# Side-chain substitutions in a nanobody modelled against a HicB-like antitoxin

An arginine stands out from one helix of the target, a positive charge on a face otherwise rich in glutamate and aspartate. That helix, with a neighboring strand and loops, formed the site for a nanobody (VHH) of 117 residues. The target was a HicB-like antitoxin domain-containing protein from unclassified Candidatus Aminicenantes, and the sequence used may be just one domain of it. All structures and binding effects described here were computed, and none was measured in a laboratory.

Target sequence: MMDDYRFSVVVRKNGCGWVAVCPEFEDCRVHGETYEDALANIREAIQIRIEDCLGDNEDIPQAETVNFTTLRLSFF

Starting nanobody: QVQLAESGGGLVQPGGSLRLSCSASGGFSLIRSMGWYRQAPGKQRELVASIRVRGKGRTNYADSVKGRFTISRDNVEKRVYLEMNNLKPEDTAVYYCNADTFKDDYWGQGTQVTVSS

The two are predicted to dock like this:
Amino acid sequence: MMDDYRFSVVVRKNGCGWVAVCPEFEDCRVHGETYEDALANIREAIQIRIEDCLGDNEDIPQAETVNFTTLRLSFF
Amino acid sequence: QVQLAESGGGLVQPGGSLRLSCSASGGFSLIRSMGWYRQAPGKQRELVASIRVRGKGRTNYADSVKGRFTISRDNVEKRVYLEMNNLKPEDTAVYYCNADTFKDDYWGQGTQVTVSS
Repeated sequence: MMDDYRFSVVVRKNGCGWVAVCPEFEDCRVHGETYEDALANIREAIQIRIEDCLGDNEDIPQAETVNFTTLRLSFF
Repeated sequence: QVQLAESGGGLVQPGGSLRLSCSASGGFSLIRSMGWYRQAPGKQRELVASIRVRGKGRTNYADSVKGRFTISRDNVEKRVYLEMNNLKPEDTAVYYCNADTFKDDYWGQGTQVTVSS
């Protein structure tokens, strides 16, 4: 049986490069020179963490509900 | 890129102990395991010990060092340690810190361990 896992990924430009974060894992943050590099790197970082969960016989964290929203705040 | 900084090593008598240390900078999120390999003159580089840097920290040891060497980690400092006890002349080698990722292996500069009476 093929196991499919879903994860949230946030990719943001950070100064001279790009940062990708996967919130479902603690400290799952990578850097890339391009958007595509950061995305490839976070995919690999997630895969490593899946391997660790499987090797430890632990549950793999999953995104069950993902909502995206933006807030506009004004301060005086 | 992962960069590794090693410390420790030296000359010790048979039965003695040493502790090696290795720290990683850059790319730690992409590291799967860290550990040490060693290479004696005229021989191939061989695994000594490795540890997964996340989760339960599964370890792997060469048969020749089991029960004598212990690998451990400090993920806050991004360090691994090799405690080497009951050292024997056959443990004499250059010890290289290693960090394993999907794409590449990264290596330290190596530190000499010499066990001699």

Residues are numbered sequentially along each chain, without an antibody numbering scheme. In the starting model, the binder's CDR1 loop reached from the target's strand to its helix, CDR2 lay near target R49, E51, D52 and D56, and CDR3 rested on the helix around E44 and I48. Each variant was built from, and compared with, the best design up to that point, called the working design.

## S29A and F102L

With S29A in CDR1 and F102L in CDR3, the binder was predicted to bind more tightly than the starting design. Alanine gave up serine's hydrogen bonds to the backbone of target D27 and R29, but kept its own backbone hydrogen bond to target R49. Leucine covered target E44, Q47 and I48 as phenylalanine had, without reaching E51, and binder L30 lost touch with target V30.

These losses did not explain the gain, and neither substitution could be credited alone. Both entered the working design.

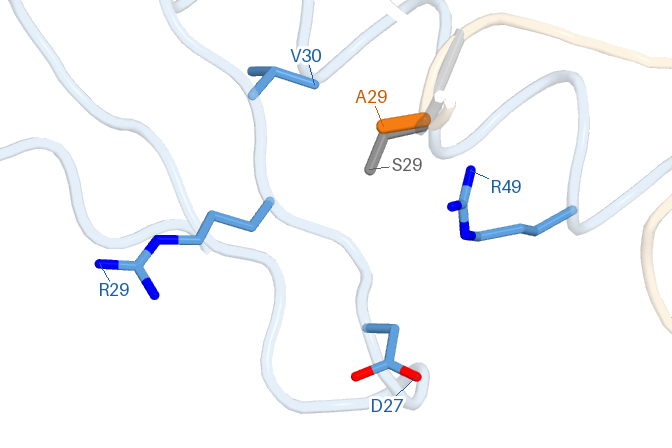
S29A, with the old side chain in gray, the new one in orange, and target D27, R29, V30 and R49 in blue. Each close-up shows one of several predicted models, with close polar atoms joined by dashes; the discussion ignores those that don't recur across predictions.

## K103R

The K103R variant matched the working design in predicted binding. Lysine at this CDR3 position had lain against target E44 and formed a salt bridge with it. Arginine, also long and positively charged, did the same. The working design kept its lysine.

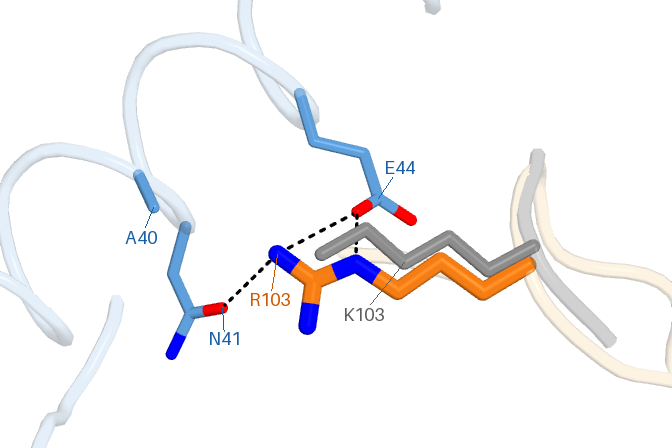
K103R beside target A40, N41 and E44.

## R54H

For R54H in CDR2, the predicted advantage went to the variant. Binder R54 had pressed against target R49, bringing like charges together. Histidine, usually uncharged at neutral pH, preserved the packing and formed a hydrogen bond with R49. Elsewhere, binder R52 picked up a salt bridge to target E51, also seen in the starting model, while binder K56 lost a hydrogen bond to the backbone of target D56.

Trading repulsion for a hydrogen bond was the likeliest source of the gain, and R54H was carried forward.

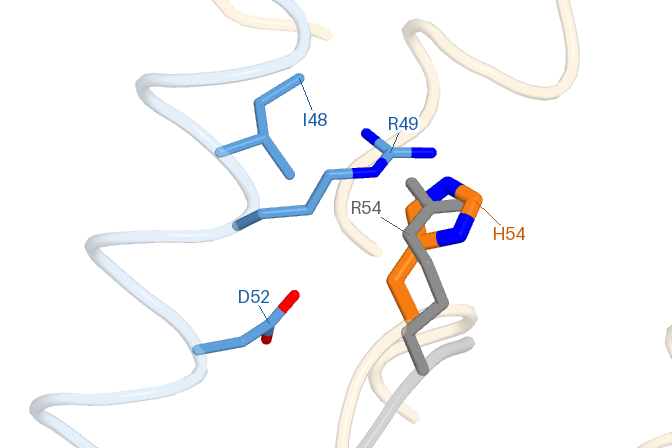
R54H near target I48, R49 and D52.

## A29S and D104G

The variant combining A29S and D104G was expected to associate about as readily as the working design. Serine restored the hydrogen bonds to the backbone of target D27 and R29. Neither aspartate nor glycine at CDR3 position 104 held a lasting contact with the target, although neighboring binder K103 stopped packing against target E44. The serine bonds may have been worth little, or D104G may have offset them. Neither substitution was kept.

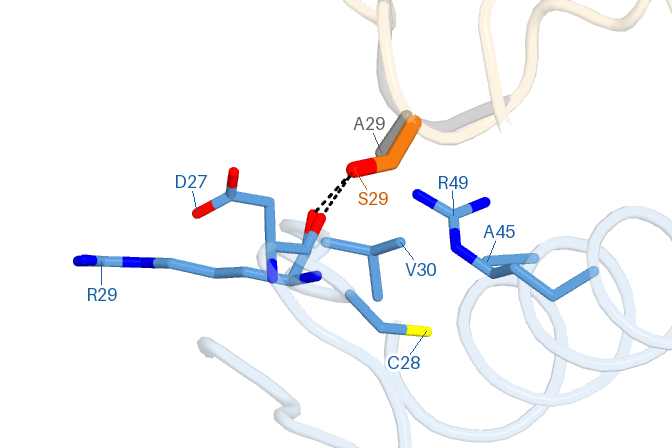
A29S among target D27, R29, V30 and R49.

## T101L

T101L left predicted binding on par with the working design. Neither threonine nor leucine at this CDR3 position engaged the target consistently, so the added hydrophobic surface apparently had nothing to bury itself against. Threonine stayed.

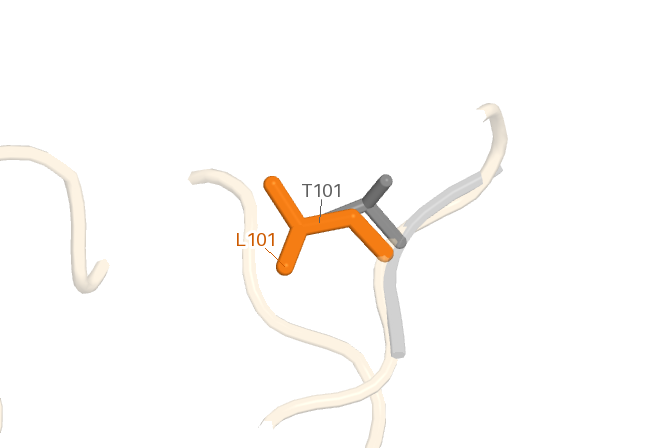
T101L, with no target residue close enough to be drawn.

## A29Q

In the prediction, A29Q performed about as well as the working design. Glutamine preserved the backbone hydrogen bond to target R49 and added another through its side chain. Such bonds often yield little at a protein surface, where they replace bonds to water and restrict a flexible side chain. Alanine was retained.

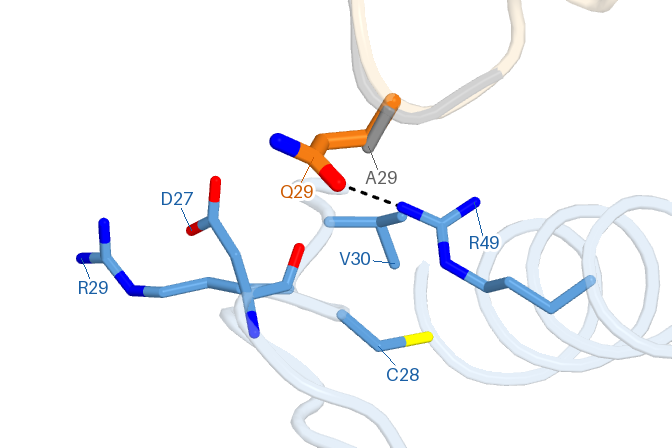
A29Q near target D27, R29, V30 and R49.

## R58N

The R58N substitution in CDR2 left the predicted advantage with the working design. In that design, binder R58 formed salt bridges with target D52 and D56, hydrogen-bonded to the backbone of target G55, and lay over G55 and D56. The shorter, neutral asparagine managed only a hydrogen bond to D56. Binder R52 also lost its salt bridge to target E51, and binder K103 its packing on target E44.

This acidic end of the helix appeared to call for both reach and positive charge, and arginine remained.

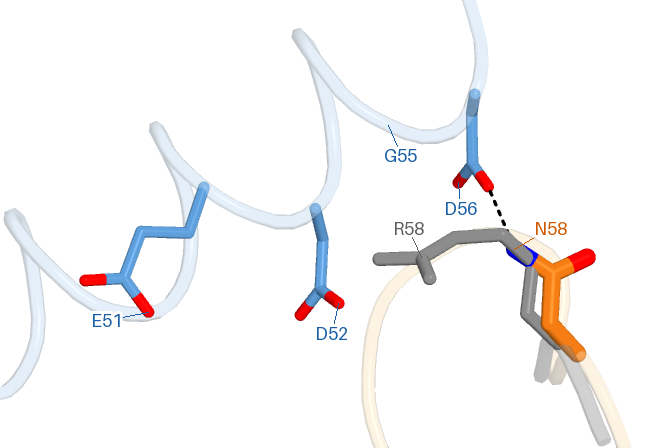
R58N facing target E51, D52, G55 and D56.

## L30Y

The L30Y variant was predicted to associate far less readily than the working design. Leucine at this CDR1 position sat against target N41, E44 and A45, where the small alanine leaves room on the helix surface. Tyrosine touched target V30 and N41 but left E44 and A45. Its long, rigid ring probably could not settle into the space that suited leucine, and it was not adopted.

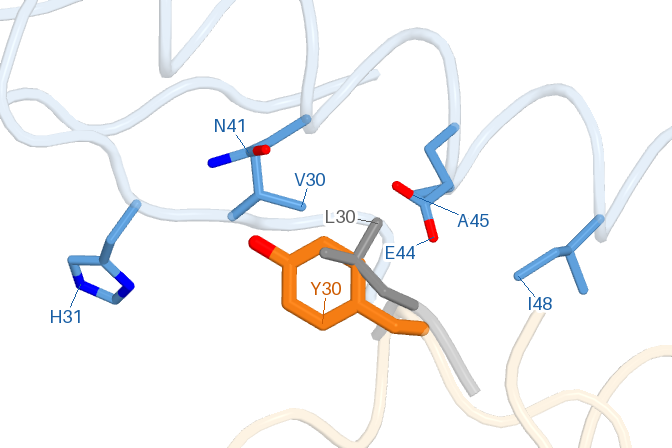
L30Y among target V30, N41, E44, A45 and I48.

## A29D

A29D made the binder likely to bind more loosely, according to the model. Aspartate kept the backbone hydrogen bond to target R49, added a salt bridge with it, and leaned on target R29. However, binder H54 lost its hydrogen bond to R49. The carboxylate may have competed with histidine for that arginine, or been poorly placed near the acidic target D27. Despite the new salt bridge, the working design kept alanine.

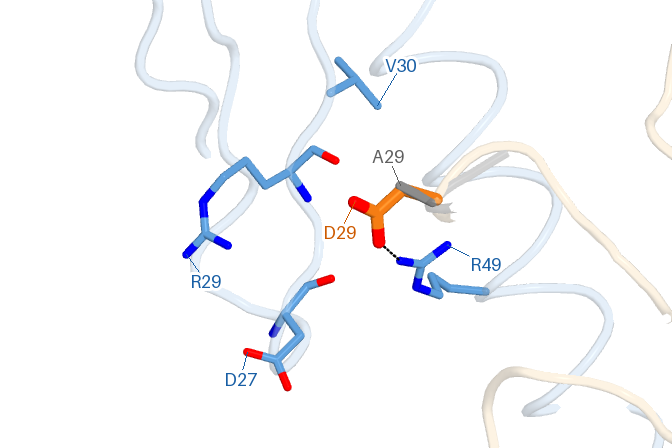
A29D beside target D27, R29, V30 and R49.

## R52G and L102F

Together, R52G in CDR2 and L102F in CDR3 underperformed the working design by a wide predicted margin. Glycine erased the salt bridges from binder R52 to target E51 and D52. Phenylalanine touched target Q47 and I48 but missed E44, which leucine had reached. Binder R32 also lost the salt bridge it had been making with target E51, and binder K103 no longer lay against E44.

Removing a positive charge from an acidic patch was a plausible cause, but the contribution of L102F could not be separated. Both substitutions were dropped.

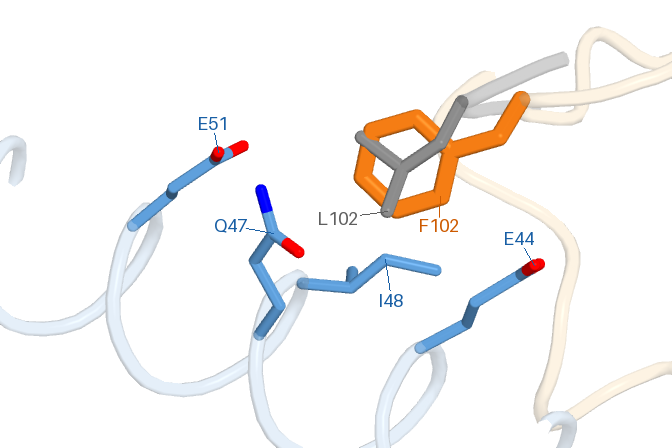
L102F against target E44, Q47, I48 and E51.

## A29Y

With A29Y, the computed comparison favored the working design. Tyrosine lay against target V30, H31 and N41 and hydrogen-bonded to the backbone of target H31. The backbone hydrogen bond to target R49, shared by every other residue tried here, disappeared, and binder L30 came away from target A45. The ring seemed to gain its contacts by pulling CDR1 out of position. Alanine stayed.

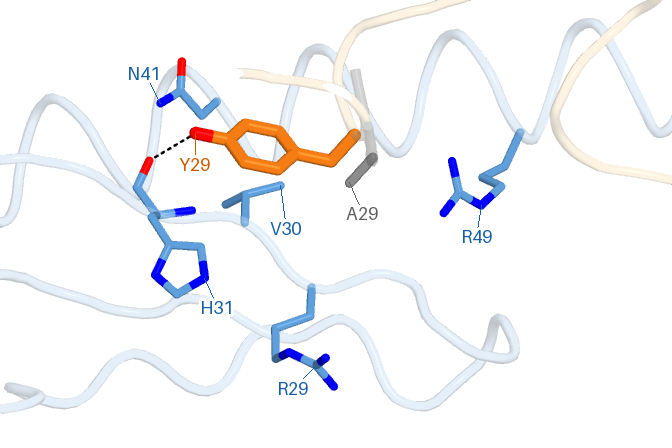
A29Y near target R29, V30, H31, N41 and R49.

## G55L

The binder carrying G55L in CDR2 was expected to associate less readily than the working design. Glycine had only grazed target D52 and D56. Leucine packed against target D52 and C53, and binder R58 gained a hydrogen bond to the backbone of D52.

The added contacts did not account for the decline. Glycine may have allowed a loop conformation that leucine strained, or leucine may have shielded an aspartate from water. Glycine was retained.

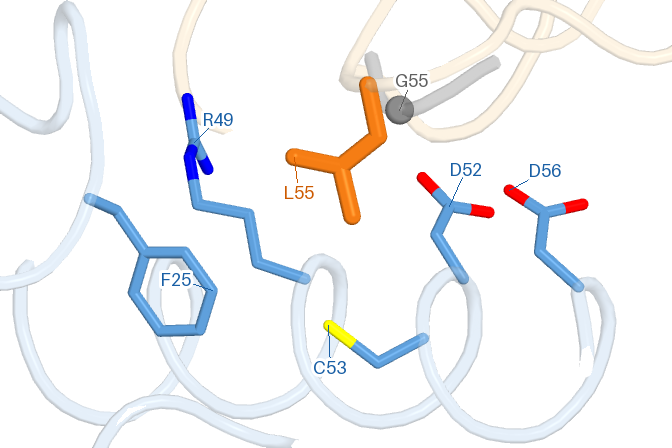
G55L beside target F25, R49, D52, C53 and D56.

## L30P

L30P was predicted to bind far more loosely than the working design. Proline lost leucine's contacts with target N41, E44 and A45 and merely brushed I48. A new salt bridge between binder K78 and target D27 did not compensate. Proline's short ring probably left the helix surface uncovered, and its constrained backbone may have reshaped CDR1. Leucine remained.

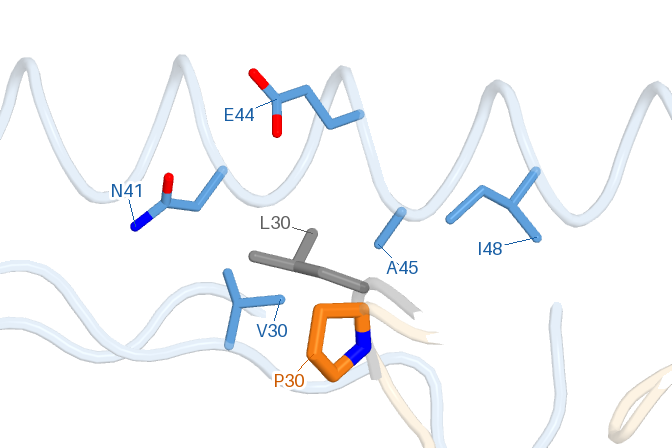
L30P near target V30, N41, E44, A45 and I48.

## I31V

I31V in CDR1 stood level with the working design in the prediction. Isoleucine and valine each made only glancing contact with target I48. Removing a methyl group while keeping a branched, hydrophobic side chain apparently changed little, and isoleucine stayed.

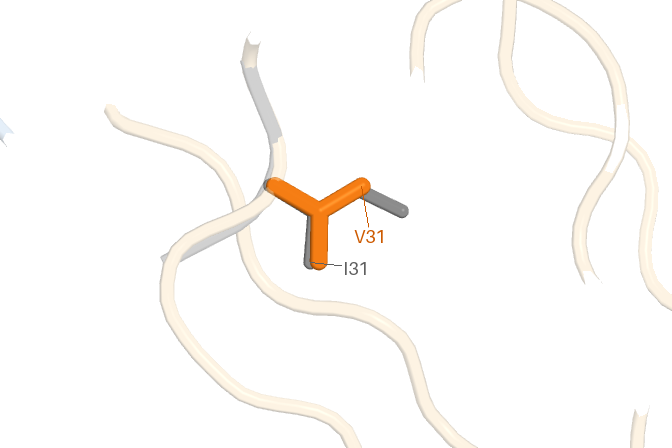
I31V, with no target residue near enough to be shown.

## L30K

For L30K, the predicted advantage lay with the working design. Lysine packed against target N41 and E44, forming a hydrogen bond with the former and a salt bridge with the latter, but lost contact with A45. These polar interactions may explain why it cost less than tyrosine or proline. All three replacements left A45, which suggested that leucine's fit there mattered. Leucine was kept.

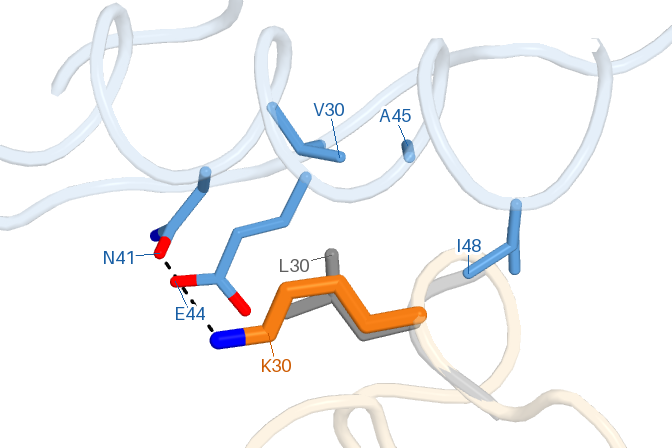
L30K among target V30, N41, E44, A45 and I48.

## K103R with H54 present

Made on the design that now contained H54, K103R was predicted to associate more readily than the working design. Arginine again reproduced lysine's packing and salt bridge with target E44, so the contacts did not explain the gain. The earlier tie could have reflected the different residue at binder position 54, or simply variation between predictions. K103R was carried forward.

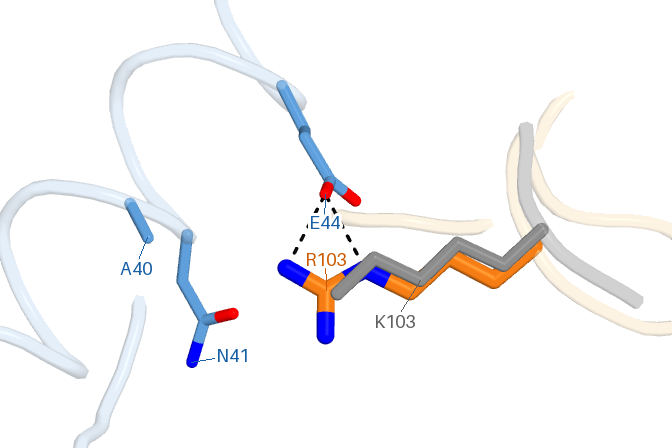
K103R in the H54 background, beside target A40, N41 and E44.

## R32H

R32H in CDR1 was expected to make binding much looser. Binder R32 had both covered target I48 and formed a salt bridge with target E51. Histidine maintained the contact with I48 but lost the salt bridge, and binder R52 lost its own bridge to E51 as well.

Histidine had suited position 54, opposite an arginine. Here, opposite a glutamate, it probably lacked the necessary length and charge. R32 remained.

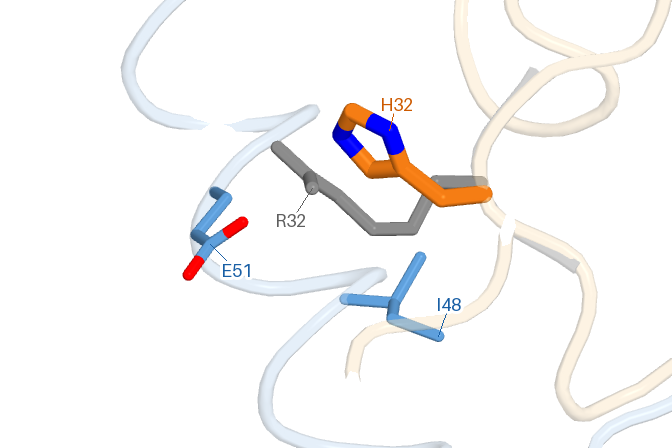
R32H facing target I48 and E51.

## I31F

The I31F variant fell short of the working design in predicted binding. Phenylalanine, like isoleucine, only skimmed target I48, so the contacts offered no explanation. Since the smaller valine had been tolerated, the ring may have crowded the binder's own loop. Isoleucine was retained.

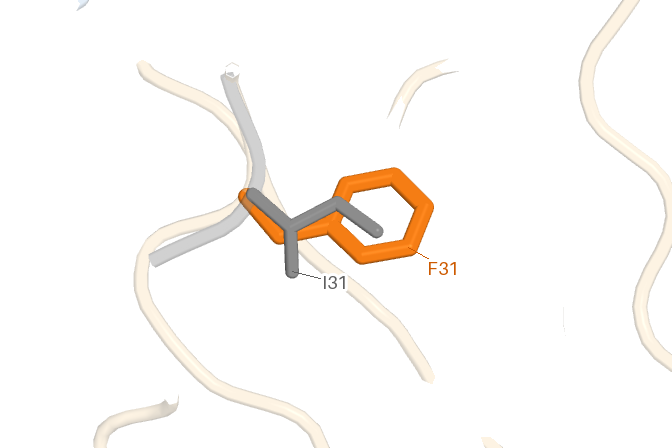
I31F, with no target residue within drawing range.

## R103Y

With R103Y, the modelled advantage belonged to the working design. Tyrosine still lay against target E44 but could not form a salt bridge, and binder L30 lost its contact with target V30. Lysine and arginine had both paired with E44, so the missing positive charge was the probable cause. Arginine stayed.

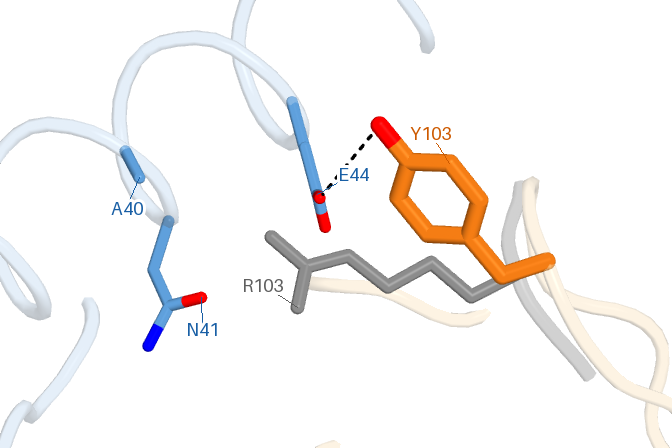
R103Y beside target A40, N41 and E44.

## The resulting design

The best design overall carried S29A, R54H, F102L and K103R. It was predicted to bind far better than the starting nanobody, although its modelled interface was only moderately confident.

Final nanobody: QVQLAESGGGLVQPGGSLRLSCSASGGFALIRSMGWYRQAPGKQRELVASIRVHGKGRTNYADSVKGRFTISRDNVEKRVYLEMNNLKPEDTAVYYCNADTLRDDYWGQGTQVTVSS

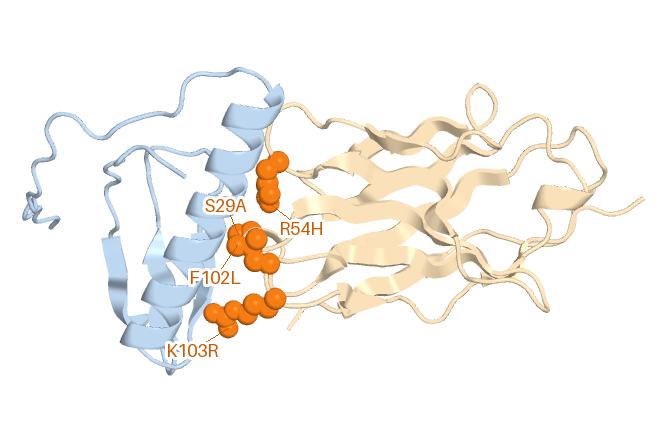
The whole final complex, with the target in pale blue, the binder in pale orange, and side chains that differ from the start as orange spheres.

## What the target wanted from a binder

The predictions favored a compact hydrophobic contact surrounded by well-placed positive charges. Binder L30 fitted against target V30, N41, E44 and A45, and aromatic, cyclic and charged replacements all fared worse. Binder L102 covered target E44, Q47 and I48, although its merit over phenylalanine was never isolated.

Along the acidic face, the models favored long, basic side chains. Binder R32 paired with target E51, R52 with E51 and D52, R58 with D56, and R103 with E44. The evidence was strongest for R32, while R52 was changed only alongside another residue. Binder K56 also paired with target E58 but was never varied. Opposite target R49, the preference shifted to a neutral hydrogen-bonding partner, H54, supported by the backbone of a small or neutral, flexible residue at binder position 29.

The predictions argued against removing those positive charges, placing an arginine against target R49, and introducing aspartate at binder position 29. They also disfavored aromatic rings at binder positions 29 to 31 and leucine in place of binder G55. Additional contacts tended to bring no predicted benefit when they disturbed the ones already in place.